# Substitutions in a nanobody directed at a PhyH-family dioxygenase

A loop phenylalanine, contacted by both CDR1 and CDR2 of the starting nanobody, was the most distinctive residue of the site. It belonged to an ectoine hydroxylase-related dioxygenase of the phytanoyl-CoA dioxygenase (PhyH) family. All structures and effects on binding were computational judgments from a modelled interface, not measurements.

Target sequence: MTTRTADEPTSTAAEPADQARLDQLADDYRRNGFVLIPGLLTAEEAASYRQTSHDLLARLNRPDDPTWASASEVSMGQATSLKHLHDAQFYDAAYSRLLTDPRFTKVAAAVLGTPNVQLHHTKLFVKPPENGSPFPLHQDHPFFPHTHNRVAAAIFHFDDAPEEKGCVRVIPGSHADGPREHDPTGSFHLPDVPFDDAIPQPAKAGDVLFFSCLTVHGSGVNVSDEARTTWLVQFRDPADPPLTDAHNHSLGQGMMLTGIDPTGRQAAR

Starting nanobody: QLQLVESGGGLVQAGGSMRLSCAASRNIFDFEMGWHRQAPGKQRELVAKIMGGLTYYADSVKGRFTISRDNTKNTVYLQMNSLKVEDTAVYYCAAFDPYIKEDYWGQGTQVTVSS

The two are predicted to dock like this:
């Protein structure tokens, strides 16, 4: 009697052990410039991160706090605003655990096409109810340009993000045209690109949207009576040199999320 | 509230150079930082602005002025070279938060370019 494969582990679990699925996600990302991963976090995990995020922003919203949190207002629902915080992982370890979670890092490596993924920075956002601010259409590339554009974002949804909450919108395939000139009047944005050319990417709590630094994206107004809580993680191939010092001095920069840094570079002081 | 304090202004001869500094009371990473100026009897005008790696310069100063920032010091700079009498103005540091659509202004610093 020969040995059989009955003891051989089967890698058919829903997401992280499925290499064929990771390859398909990478193909979709290369083709479209983005990919939405449904249920990367459970609903319970997303709710926990939502609560942690709101508590953190409330704790850090002090007039003389040296944090990067916006000092927009504390009295929610009073004004059009967006609460945000850079590098939440320096203020609560729950974010550090998520940054190195294989459910995230395996997808990050697949979309970048490298086993080596380095943190650039994070931003925590709360779009408050009733008039949460929109973002005009833009690419991320010009704000922290890199030689080979091996930079991407992941937006973790800690809330449901339907269109009425001002969900992210993207132009599929827009990454293929390379970097574009941004208009400096008002906020830096892409002129002559109609906002309605961007397709809404509604999401459930626990979904994660990945997109390229070259993908044209933005978001609408939150007109709902509920907040939209998201966490943006910008990550990069450590072998891809930045073209400017912009964001190179972010406090969150340089952490390896998976793999190694083959260059050994540190952010300049 | 974000507070901005300019320094480095003063008197300079035409053709000279000067560097203005703007110290922010907190991190400016997410702000569009800029310099505006107001000459006597004129409207305030945008001179330069920076957000991340993106810069903008008014045509009247392009090639002569350089905006830069040091996020570790929460400071924005305006390097002004080849100064002209027409550059005489009060120079204001400004910050715009594109997420909450709020502007913040410094008190201004006088720059006087003598012929």
């Amino acid at each position: 009697m020969t040995t059989r494969t009955a003891d051989e582990p089967t890698s058919t679990a829903a997401e992280p052990a499925d290499q064929a699925r990771l390859d398909q996600l990478a193909d979709d990302y290369r083709r479209n410039g983005f990919v939405l991963i449904p249920g990367l976090l459970t609903a319970e995990e997303a709710a926990s991160y939502r609560q942690t995020s709101h508590d953190l922003l409330a704790r850090l919203n002090r007039p003389d706090d040296p944090t990067w949190a916006s000092a927009s207002e504390v009295s929610m629902g009073q004004a059009t605003s967006l609460k945000h915080l850079h590098d939440a992982q320096f203020y609560d370890a729950a974010y550090s655990r998520l940054l190195t979670d294989p459910r995230f890092t395996k997808v990050a490596a697949a979309v970048l096409g490298t086993p080596n993924v380095q943190l650039h920075h994070t931003k925590l956002f709360v779009k408050p109810p009733e008039n949460g601010s929109p973002f005009p259409l833009h690419q991320d590339h010009p704000f922290f340009p890199h030689t080979h554009n091996r930079v991407a974002a992941a937006i973790f949804h800690f809330d449901d993000a339907p269109e009425e909450k001002g969900c992210v919108r993207v132009i599929p395939g827009s990454h293929a045209d390379g970097p574009r000139e941004h208009d400096p009047t008002g906020s830096f944005h892409l002129p002559d690109v109609p906002f309605d050319d961007a397709i809404p990417q509604p999401a459930k709590a626990g979904d994660v949207l990945f997109f390229s630094c070259l993908t044209v994206h933005g978001s609408g107004v939150n007109v709902s009576d509920e907040a939209r809580t998201t966490w943006l993680v910008q990550f990069r191939d450590p072998a891809d040199p930045p073209l400017t010092d912009a964001h190179n001095h972010s406090l969150g920069q340089g952490m390896m999320l998976t793999g190694i840094d083959p260059t050994g570079r540190q952010a300049a002081r | 509230q974000l507070q901005l304090v300019e320094s480095g202004g003063g008197l300079v001869q035409a053709g000279g150079s000067m560097r203005l500094s703007c110290a922010a009371s907190r991190n400016i990473f997410d702000f569009e930082m800029g310099w505006h100026r107001q000459a006597p009897g004129k409207q305030r005008e945008l001179v330069a602005k920076i957000m991340g790696g993106l810069t903008y310069y008014a045509d009247s100063v392009k090639g002569r002025f350089t905006i830069s920032r040091d996020n570790t010091k929460n400071t924005v700079y305006l390097q002004m070279n080849s100064l002209k009498v027409e550059d005489t103005a009060v120079y204001y540091c400004a910050a715009f938060d594109p997420y909450i659509k709020e502007d913040y202004w410094g008190q201004g610093t006088q720059v006087t370019v003598s012929s």

Numbering is sequential along each chain, without an antibody scheme. That phenylalanine, Phe188, joined the target's Phe143 and Pro184 in a hydrophobic surface facing CDR2, while the target's His84, His86 and Lys123 offered polar partners to CDR1 and CDR3. Each design was compared with its parent, the best design up to that point.

## F29H and D97G

In the starting nanobody, Phe29 of CDR1 lay against the target's His86, His247 and Ser250, and Asp97 of CDR3 hydrogen-bonded to target His84. Predicted affinity was lower with both replaced, and the nanobody could not be placed reliably. Lost hydrophobic contact or a more flexible CDR3 may have been responsible.

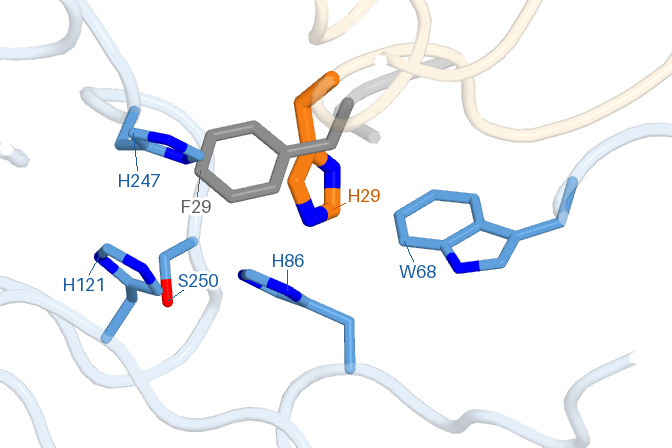
F29H, with the old side chain in gray, the new in orange and target residues, including His86, His247 and Ser250, in blue. The close-ups each come from a single predicted structure, whose polar contacts are dashed; the text follows the consensus of the predictions, so the two can differ.

## G53A

Gly53 of CDR2 made a main-chain hydrogen bond to the backbone of the target's helical Phe143. Alanine came out ahead in the prediction, and this design became the parent. In a shifted pose, the bond survived and Ala53 reached target Pro145 and Thr244, suggesting that its methyl group filled a small gap.

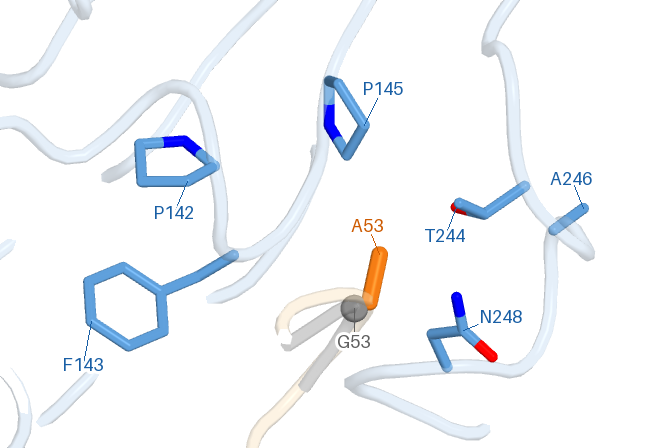
G53A beside target Phe143, Pro145 and Thr244.

## F31D

Phe31 of CDR1 only grazed the target's Ser75. Aspartate was predicted to be neutral, and the parent was kept. The pose shifted and Asp31 found no consistent partner, as might be expected at the edge of an interface.

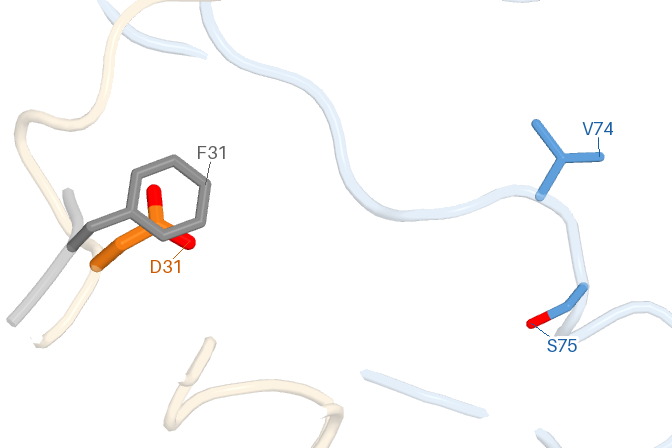
F31D near target Val74 and Ser75.

## A53V

This substitution enlarged the nanobody's Ala53, which sat against target Pro145 and Thr244 and bonded to Phe143. Valine was expected to reduce affinity sharply. No dependable pose emerged, possibly because a branched side chain could not fit where a methyl group had.

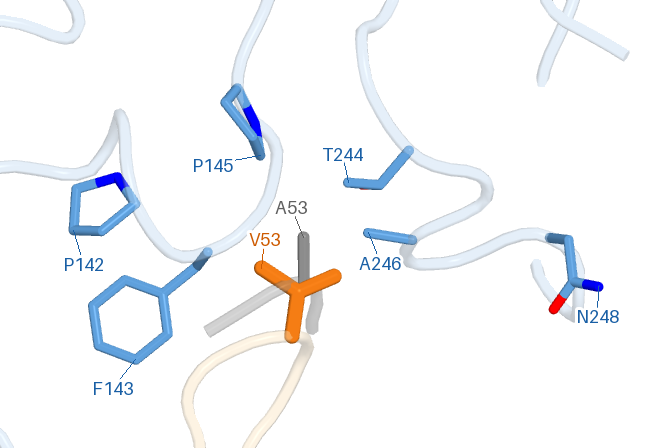
A53V among target Phe143, Pro145 and Thr244.

## F31Y and K49I

Whereas the nanobody's Phe31 merely brushed target Ser75, its Lys49 in CDR2 hydrogen-bonded to the target backbone at Pro184 and Gly186 and lay along Pro184 and Phe188. The pair came out behind in the prediction. In the shifted pose, Tyr31 had no steady partner, and Ile49 kept the nonpolar contacts without the hydrogen bonds. Given the earlier tolerance at position 31, those bonds were the likelier cause, although K49I was never tested alone.

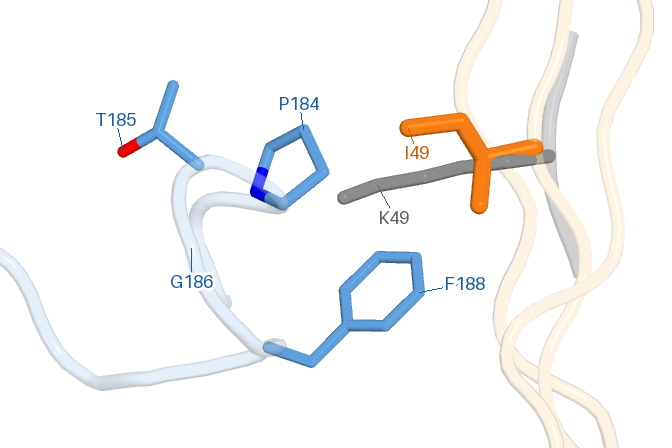
K49I with target Pro184, Gly186 and Phe188.

## M51G

Met51 of CDR2 rested on the target's Phe143 and Phe188. Predicted affinity was higher with glycine, which was carried forward alongside Ala53. Gly51 scarcely reached either ring, but the nanobody shifted, bringing its Leu46, Asn71 and Phe96 against target Pro184, His249 and Gly186, respectively. Removing bulk may have allowed a closer fit that outweighed the loss of Asp97's bond to target His84.

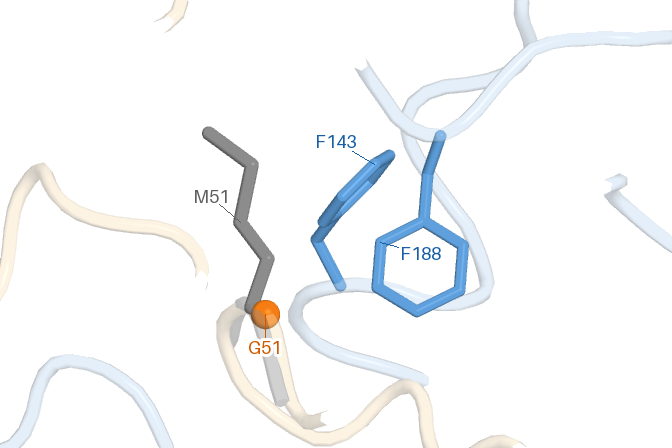
M51G facing target Phe143 and Phe188.

## D30S and Y56A

Asp30 of CDR1 touched the target's His84, hydrogen-bonded to His86 and formed a salt bridge with Lys123, while Tyr56 of CDR2 covered target Pro184 and Phe188. Shortening both was predicted to be strongly deleterious. The resulting pose was uncertain, and the loss of charge could not be separated from that of aromatic contact.

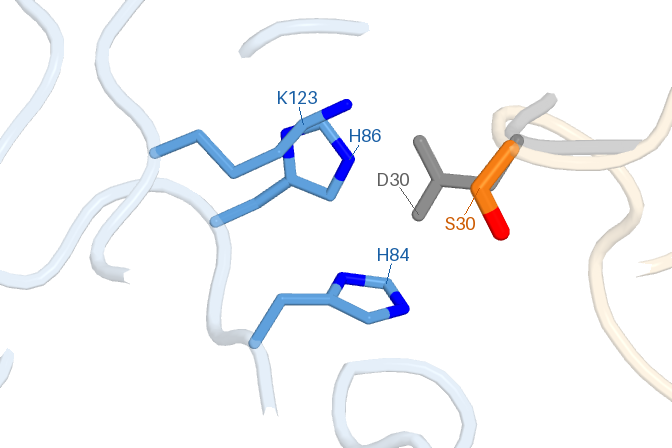
D30S, overlaid on the parent's pose, with target His84, His86 and Lys123.

## A53F and E102L

The nanobody's Ala53 adjoined target Pro145 and Thr244, and Glu102 of CDR3 skimmed target Ser72. This design fell far behind in the prediction. Phe53 kept its backbone bond and the Thr244 contact but exchanged target Pro145 for Ala246 and His249, while Leu102 hardly engaged target Glu73. Crowding at position 53 would agree with the valine result, though E102L may have contributed.

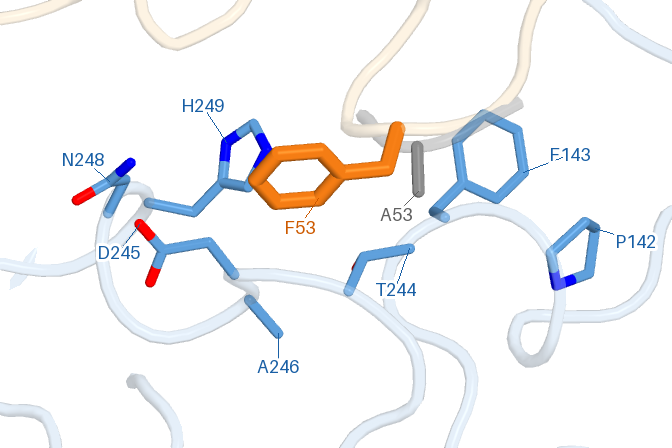
A53F with target Phe143, Thr244, Ala246 and His249.

## P98Y and I100H

Within CDR3, Pro98 lightly touched the target's Phe135 and Ser187, and Ile100 leaned on target Ser72. Together the substitutions were expected to hurt. Yet Tyr98 met target Phe135, Pro136 and Ser187, and His100 bonded to the backbone of target Leu82, so the contacts did not explain the decline.

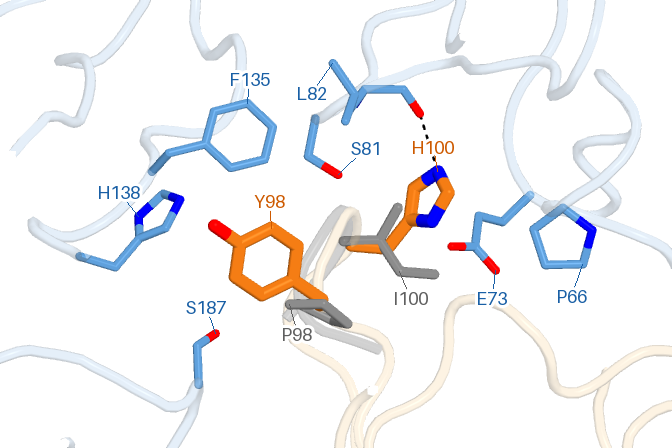
P98Y and I100H with target Leu82, Phe135 and Ser187.

## G51F

The nanobody's Gly51 had only marginal contact with target Phe143 and Phe188. With phenylalanine there, predicted affinity was much lower. The new ring reached both target rings, but the nanobody's Leu46 and Asn71 lost the contacts gained with glycine. Bulk here probably obstructed the closer fit.

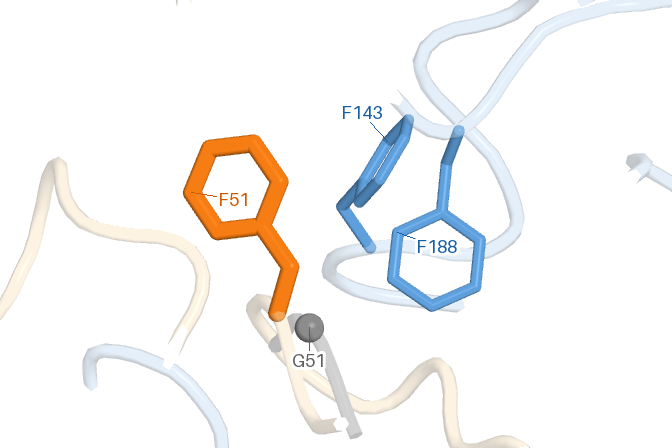
G51F beside target Phe143 and Phe188.

## I50W

Ile50 of CDR2 lay just within reach of the target's Phe188. Tryptophan was predicted to be highly deleterious. Its contact was equally slight and offered no explanation, although the large ring may have disturbed the nanobody's own packing.

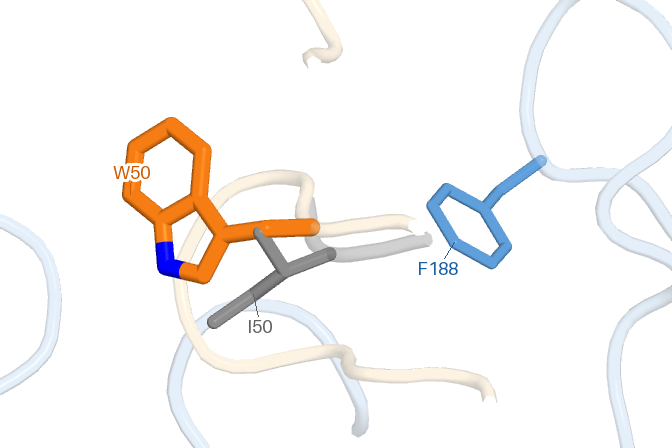
I50W near target Phe188.

## P98Y

The nanobody's Pro98, on the fringe of target Phe135 and Ser187, was next replaced alone. Tyrosine was expected to reduce affinity. It settled against Phe135, but that contact perhaps failed to compensate for losing proline's restraint on the CDR3 backbone.

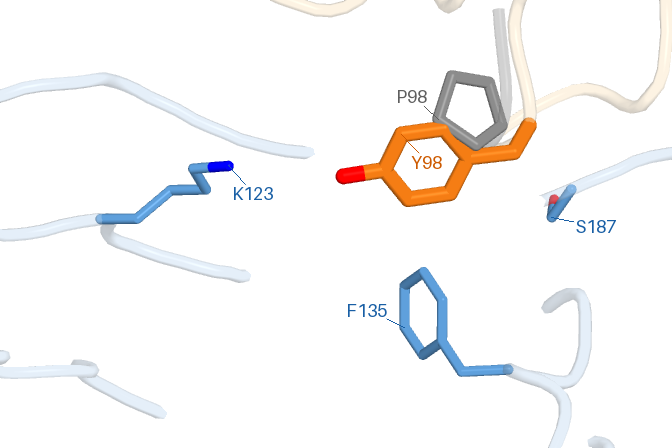
P98Y with target Lys123, Phe135 and Ser187.

## D30Y and P98N

This design replaced both that proline and the nanobody's Asp30, the partner of target His84, His86 and Lys123. It came out far behind in the prediction. Tyr30 contacted target His86 and His121 and bonded to Asp87, while Asn98 met target Phe135 and Ser187. The missing salt bridge, a looser CDR3 or both could have accounted for the result.

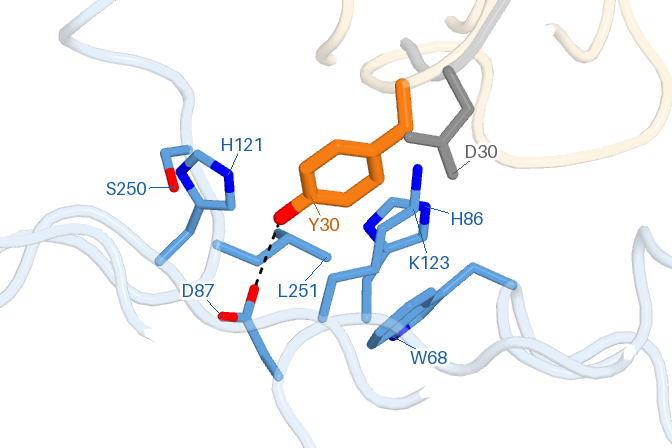
D30Y among target His86, Asp87, His121 and Lys123.

## D30P and Y99F

The nanobody's Asp30 and Tyr99 both engaged target Lys123, and the ring of Tyr99, in CDR3, nestled among target Leu82, His84, Phe125 and Phe135. Replacing them was expected to hurt considerably. Phe99 preserved the ring contacts, but Pro30 only brushed the histidines, and neither bonded to Lys123. Depriving that lysine of its polar partners was a plausible cause, though neither substitution was isolated.

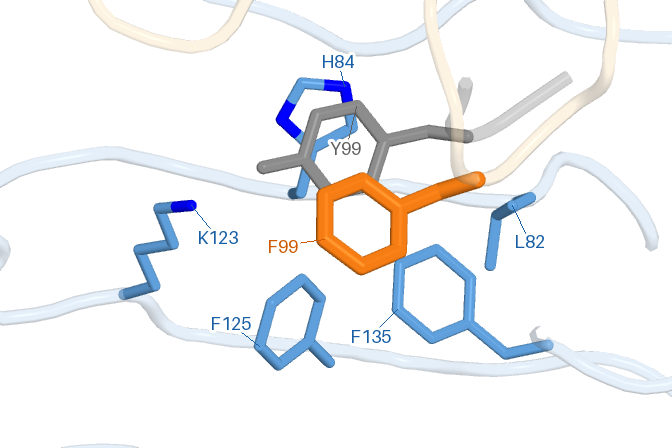
Y99F with target Leu82, His84, Lys123, Phe125 and Phe135.

## F29I and Y56W

In the parent, Phe29 contacted target His86 and His249, and Tyr56 lay over target Pro184 and Phe188. The pair was predicted to be beneficial and was retained. Ile29 touched only His86, while Trp56 kept the tyrosine's partners. The broader indole may have covered them more fully, or isoleucine may have fitted more easily, but neither could be credited alone.

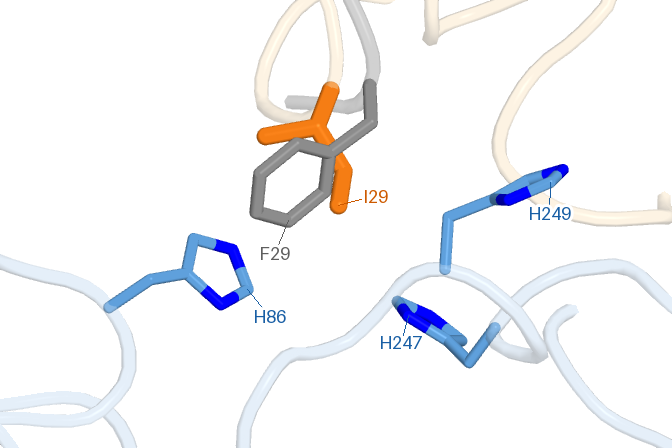
F29I near target His86, His247 and His249.

## The combination of F29I, M51G, G53A and Y56W

The best design carried these four substitutions. Its interface was modelled with confidence, and its predicted affinity was far higher than that of the starting nanobody.

Final nanobody: QLQLVESGGGLVQAGGSMRLSCAASRNIIDFEMGWHRQAPGKQRELVAKIGGALTWYADSVKGRFTISRDNTKNTVYLQMNSLKVEDTAVYYCAAFDPYIKEDYWGQGTQVTVSS

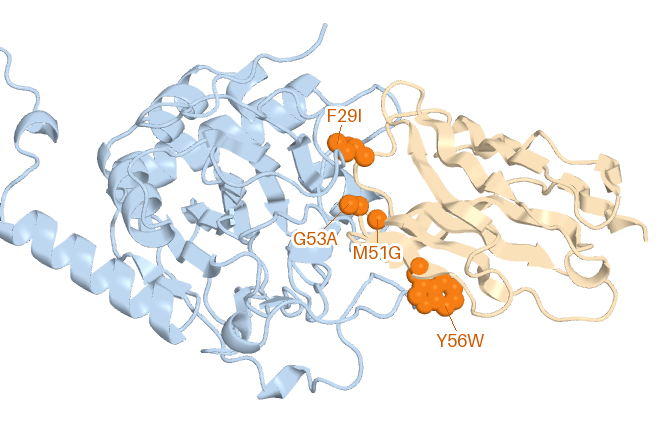
The final complex, with the target in pale blue, the nanobody in pale orange and the side chains that differ from the start as orange spheres.

The predictions favored a binder that satisfied both the polar and the hydrophobic parts of the site. Around the target's His84, His86 and Lys123, this meant a carboxylate at nanobody position 30 and a tyrosine at 99. Around target Pro184 and Phe188, it meant a hydrogen-bonding lysine at 49 and a large aromatic residue at 56, with tryptophan there accompanied by isoleucine at 29. These preferences rested on paired substitutions. The nanobody's Glu32 and Leu54 also engaged target Phe188 but were never varied.

Single substitutions gave the clearest guidance: the predictions favored glycine at 51, alanine at 53, isoleucine over tryptophan at 50 and proline over tyrosine at 98. They disfavored extra bulk at these positions, even where a larger side chain made new contacts with the target.